Variants of a minibinder against a Planctomycetota beta-hydroxyacyl-ACP dehydratase

Target dehydratase: MRFALVDAVLERSADRIVTIKQVSLAEEYLQDHFPTFPVLPGVFMLEAMVQAARELTRTPEHPRPVLGQVRALKYGHFVKPGDVLRVEIELVARPGEGEADCKARALVLTPERLASGASGAGPASPPPVAASGRFLLRPPRPLHD

Starting binder, 70 residues: DSYLPEPLIDAIVAIAKVISDEILSKKERERFLNKILKDLDKIEPEGKYKGYVEADIKFFKKIARFLLKQ

The site was largely hydrophobic. Binder helix 1 lay across target V43, L46, L67, V70, L73 and Y75, while helix 3 covered target P41, V43 and F44. The binder's N-terminal loop ran along target residues K74 to F78, and the end of helix 1 and the following loop met target arginines R54, R64, R138 and R141. All structures and binding effects here were computed, not measured. Each design made one binder mutation in the running best and was compared with it.

1. Y49->D left predicted affinity about the same, and the starting design remained the running best. Neither residue made steady contact with the target from this loop position, which probably explains why a small acid could stand in for an aromatic ring. Elsewhere, binder S2 stopped touching target K74.

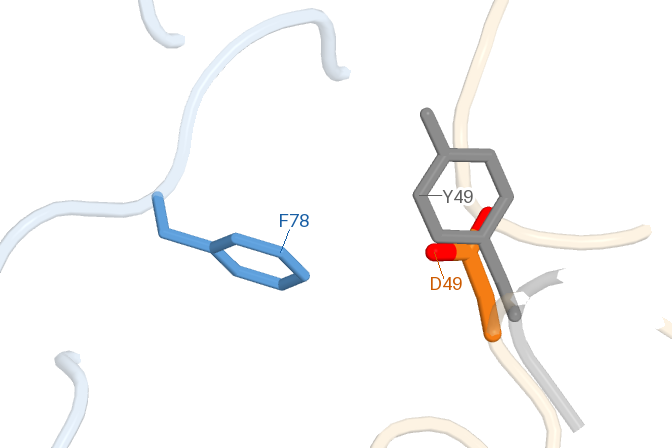
Y49->D near target F78, with the old side chain in gray, the new one in orange and target residues in blue. The close-ups each come from a single predicted structure, whose polar contacts are dashed; the text follows the consensus of the predictions, so the two can differ.

2. I12->Y was predicted to impair binding and was dropped. From helix 1, the isoleucine had nestled among target G42, V43, L46 and Y75. The variant could not be placed reliably on the target, but a long ring with a polar tip plausibly fitted poorly in this nonpolar space.

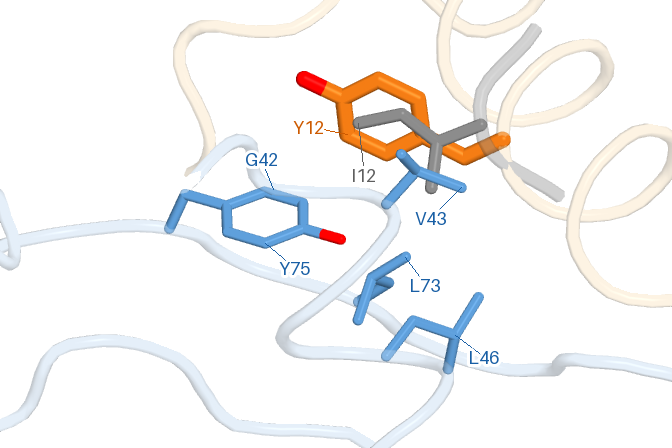
I12->Y with target G42, V43, L46, L73 and Y75.

3. With I9->A, predicted affinity fell sharply, so isoleucine stayed. One turn before binder I12, it had rested against target L73 and Y75. No dependable binding geometry emerged for the variant. Alanine's lone methyl group was presumably too short to cover those two side chains.

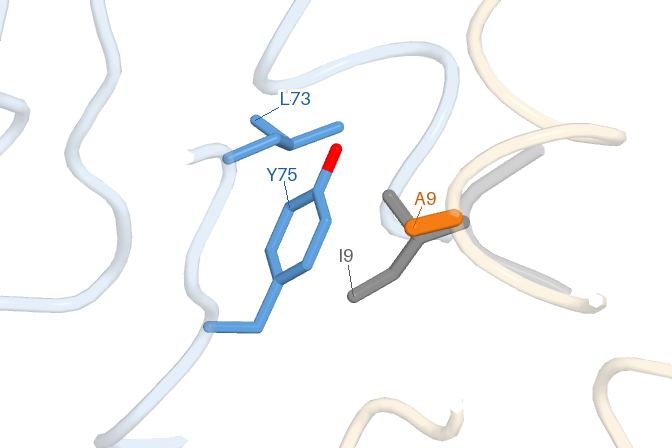
I9->A beside target L73 and Y75.

4. S20->V made no real difference to predicted binding and was not kept. At the end of helix 1, serine had hydrogen-bonded to target R54, to the backbone of target L67 and, through its own backbone, to target R64. Valine instead packed against target V50, R54, V66 and L67, so added burial may have offset the lost bonds.

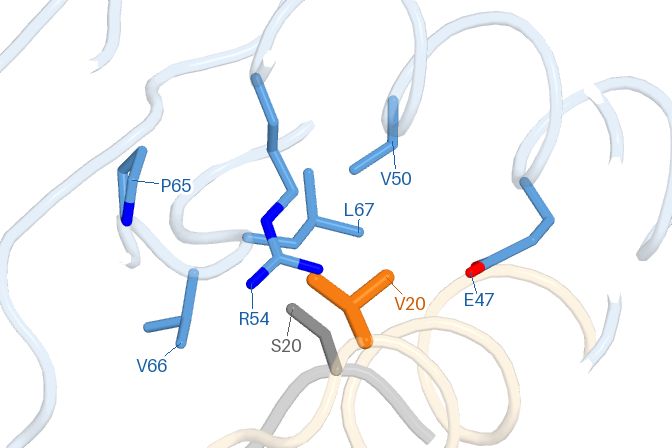
S20->V among target E47, V50, R54, V66 and L67.

5. I23->Q gave a better predicted binder, which became the running best. In the loop after helix 1, isoleucine had touched target P140 and R141, whereas glutamine touched only P140. Binder S20 also switched from its side chain to its backbone in bonding to target R54. An amide may suit this arginine-rich edge better than a hydrocarbon, although the contacts did not clearly explain the gain.

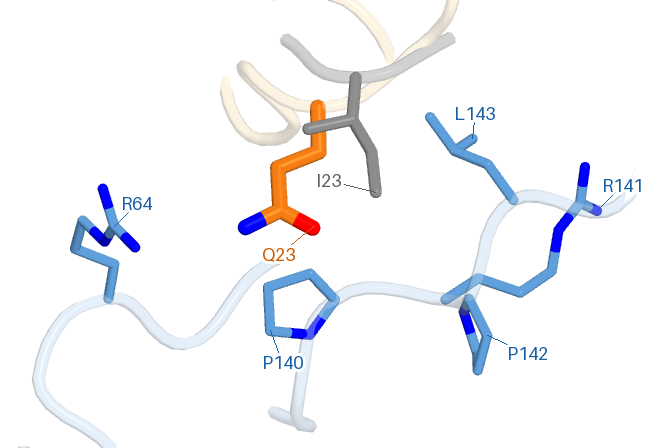
I23->Q with target R64 and the stretch from P140 to L143.

6. The S2->K design was predicted to bind more weakly and was set aside. Serine had tied the binder's N-terminal loop to the backbone of target Y75 with a hydrogen bond, and lysine found no lasting partner. Binder S20 also lost its bond to target R54. A new salt bridge from binder K62 to target D32 apparently did not compensate.

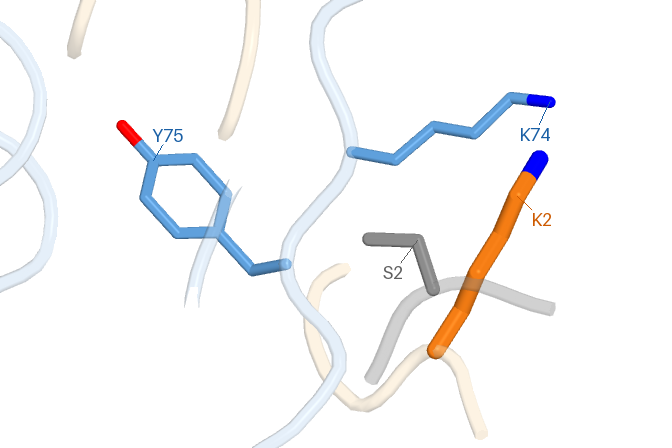
S2->K next to target K74 and Y75.

7. After F66->Y, predicted affinity was essentially unchanged, and the running best stood. In that background the helix 3 phenylalanine had no persistent target contact. Tyrosine reached target M1, and binder K62 paired with target D32, but these additions seemed to be worth little.

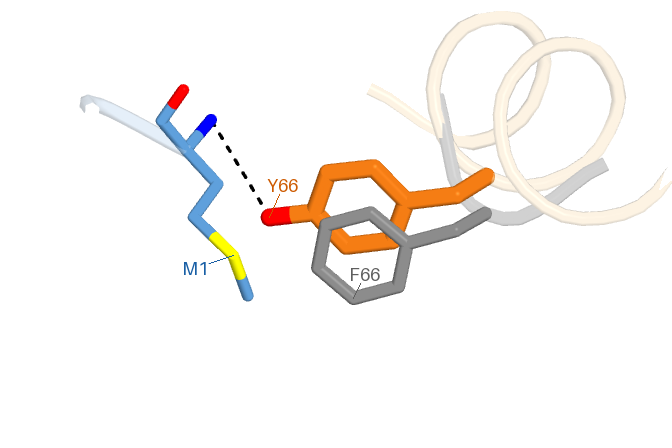
F66->Y near target M1.

8. F32->R was predicted to improve binding and was carried forward with Q23. The phenylalanine, on helix 2, had not engaged the target steadily, and arginine only grazed target L143. So slight a contact hardly explains the result. A charged side chain may simply have suited this part of the binder better.

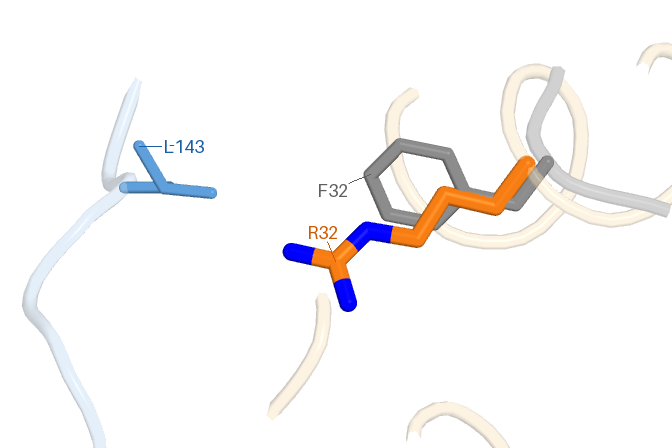
F32->R near target L143.

9. V13->W produced a far poorer predicted binder and was discarded. The valine, on helix 1, had sat against V70 on a target strand. The variant's position on the target was uncertain. Most likely the bulky indole lacked room and kept the helix from seating.

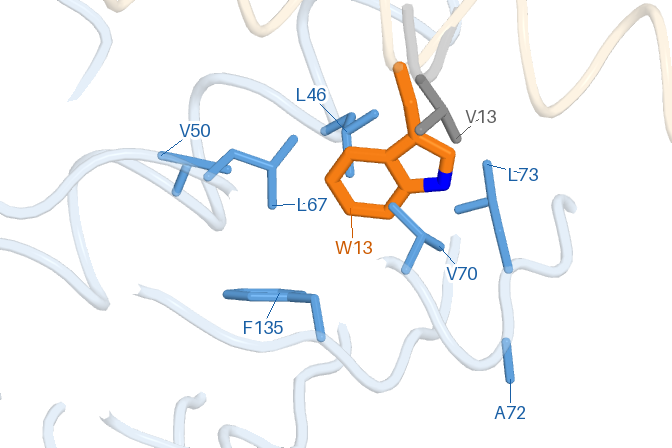
V13->W with target L46, L67, V70, L73 and F135.

10. I12->K sent predicted affinity down steeply, and isoleucine was again retained. No reliable model of the complex was obtained. In the old arrangement, lysine would have carried a charge in among target G42, V43, L46 and Y75, none of which could neutralize it. Together with the tyrosine design, this suggested a need for a nonpolar side chain of moderate size.

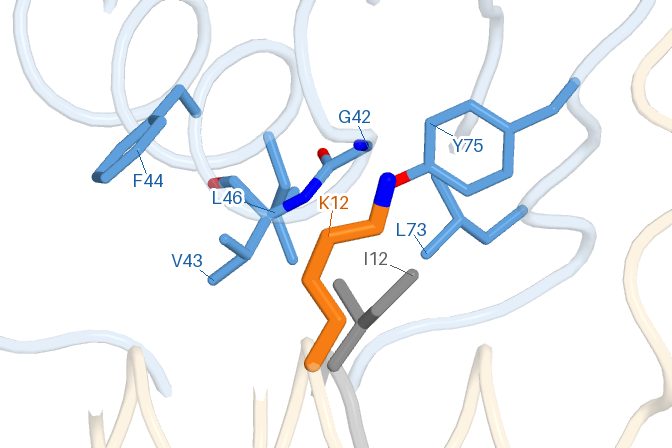
I12->K, laid onto the earlier design's pose, among target G42, V43, F44, L46, L73 and Y75.

11. The F60->N design was predicted to bind much more tightly and became the running best. From helix 3, phenylalanine had pressed on target V43, which asparagine merely brushed. Neighbouring binder F59 now took up contact with V43, while binder I12 lost its contact with target Y75. Removing the ring may have relieved crowding and let helix 3 settle, though these modest shifts did not fully account for so large a gain.

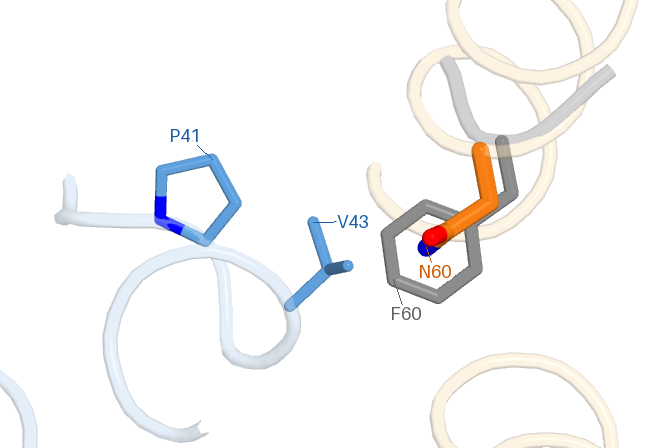
F60->N beside target P41 and V43.

12. D56->E had little effect on predicted binding, so aspartate stayed. This helix 3 residue had only skimmed target F34, P41 and G42. The longer glutamate lay against P41 and hydrogen-bonded to the G42 backbone. The cost of desolvating and ordering a flexible acid may have cancelled the benefit.

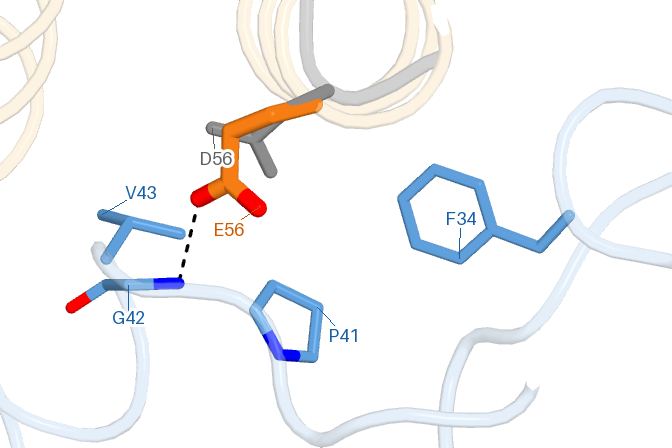
D56->E with target F34, P41, G42 and V43.

13. With S20->I, predicted affinity fell, and the mutation was dropped. In the running best, serine touched target V66 and L67 and hydrogen-bonded to the backbone of the latter. Isoleucine gave up the bond and met target V50, R54, V66 and L67, just as valine had. Since valine lost that bond without penalty, the extra bulk was a likelier cause, although the two were tried in different backgrounds.

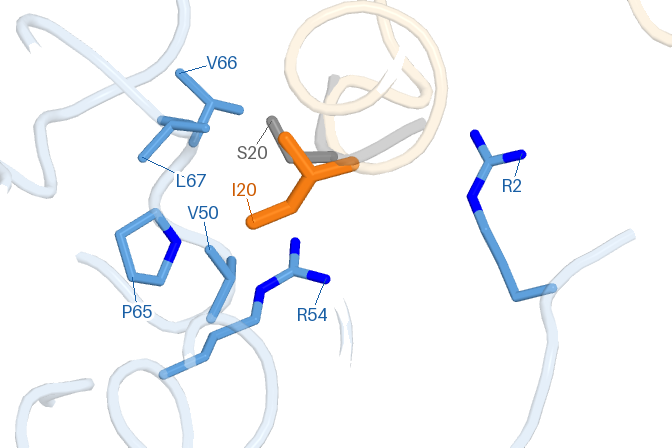
S20->I among target R2, V50, R54, V66 and L67.

14. F59->Y yielded a comparable predicted binder and was not adopted. The helix 3 phenylalanine had covered target L30, P41, V43 and F44. Tyrosine kept the first two and exchanged the others for target F34. Meanwhile binder I12 regained target Y75, and binder D56 engaged target P41 and bonded to the G42 backbone. Gains and losses appeared to balance.

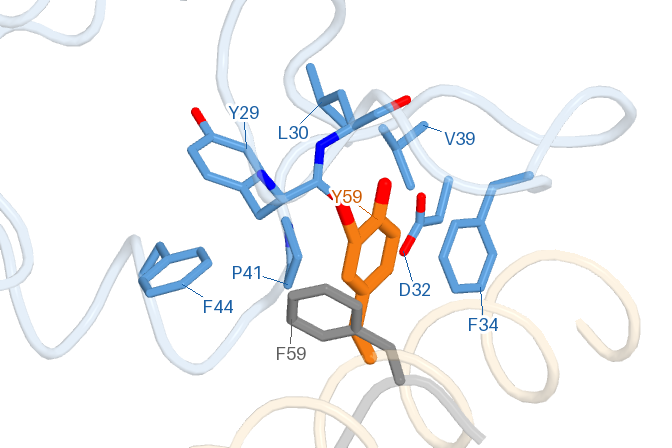
F59->Y with target Y29, L30, F34, P41 and F44.

15. Y3->Q was predicted to impair binding, so tyrosine remained in the N-terminal loop. Its ring had lain along target Y75, G76, H77 and F78. Glutamine preserved the main-chain hydrogen bond with Y75 and added a bond to the G76 backbone, but packed against only G76 and F78. Elsewhere, binder I12 lost target G42 and binder I19 gained target E47. The extra polar bond probably could not replace the ring's broad surface.

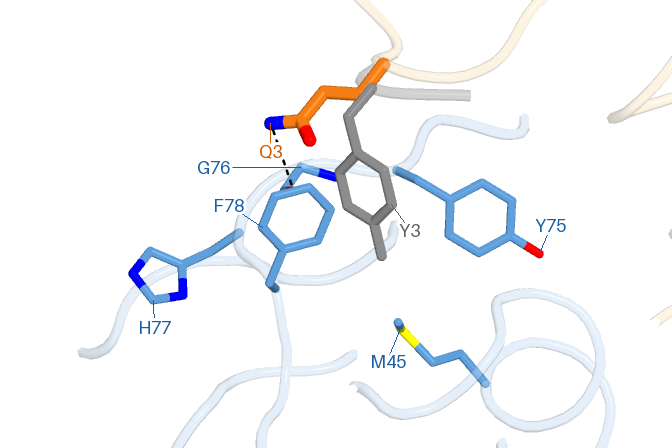
Y3->Q alongside target M45, Y75, G76, H77 and F78.

16. I63->Y left predicted affinity roughly level and was not kept. On helix 3, isoleucine had touched only target F44, while tyrosine also reached target F3 and V43. Binder D56 bonded to the target G42 backbone and binder K62 paired with target D32, but binder I19 lost target F3. The ring may partly have taken over surface that was already covered.

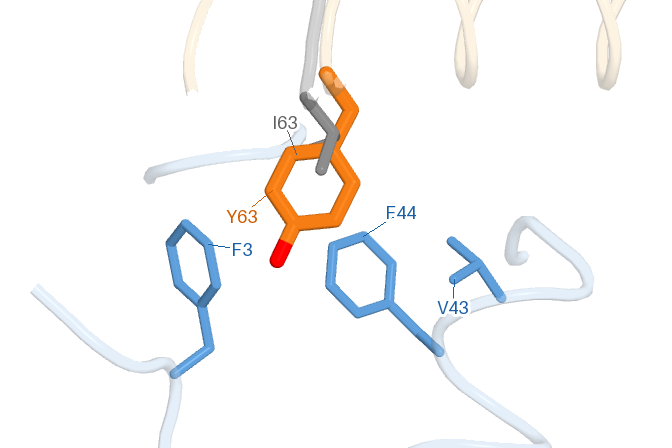
I63->Y with target F3, V43 and F44.

The best design overall carried I23->Q + F32->R + F60->N. It was predicted to bind far more tightly than the start, and its interface was modelled with confidence.

Final binder: DSYLPEPLIDAIVAIAKVISDEQLSKKERERRLNKILKDLDKIEPEGKYKGYVEADIKFNKKIARFLLKQ

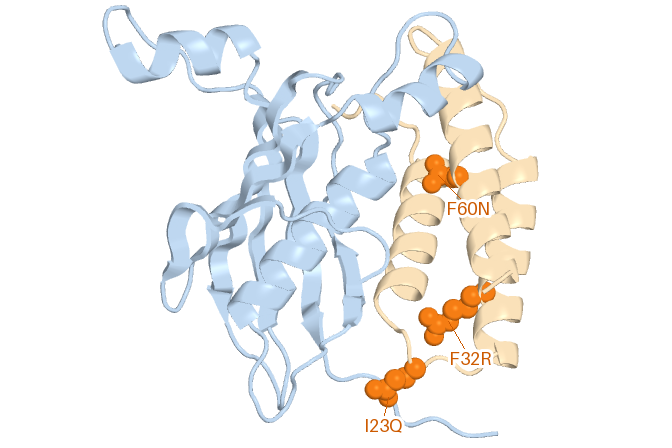
The final complex, with the target in pale blue, the binder in pale orange and the side chains of I23->Q + F32->R + F60->N as orange spheres.

Against this target, the predictions favored closely fitted aliphatic side chains on binder helix 1: I9 against target L73 and Y75, I12 against target G42 and V43, and V13 against target V70. Shortening position 9, putting a ring or charge at 12, or adding bulk at 13 all lowered predicted affinity. In the binder's N-terminal loop, they favored a serine at 2 to bond to the target Y75 backbone and an aromatic ring at 3 to lie along target Y75 to F78. Binder position 20 did best when small, accepting serine or valine but not isoleucine.

On helix 3, the predictions accepted either phenylalanine or tyrosine at 59 over target L30 and P41, and strongly preferred asparagine to a second ring at 60. At peripheral binder positions 23 and 32, they favored polar or charged residues over hydrophobic ones. Enlarging binder residues 56, 63 or 66 added contacts without raising predicted affinity.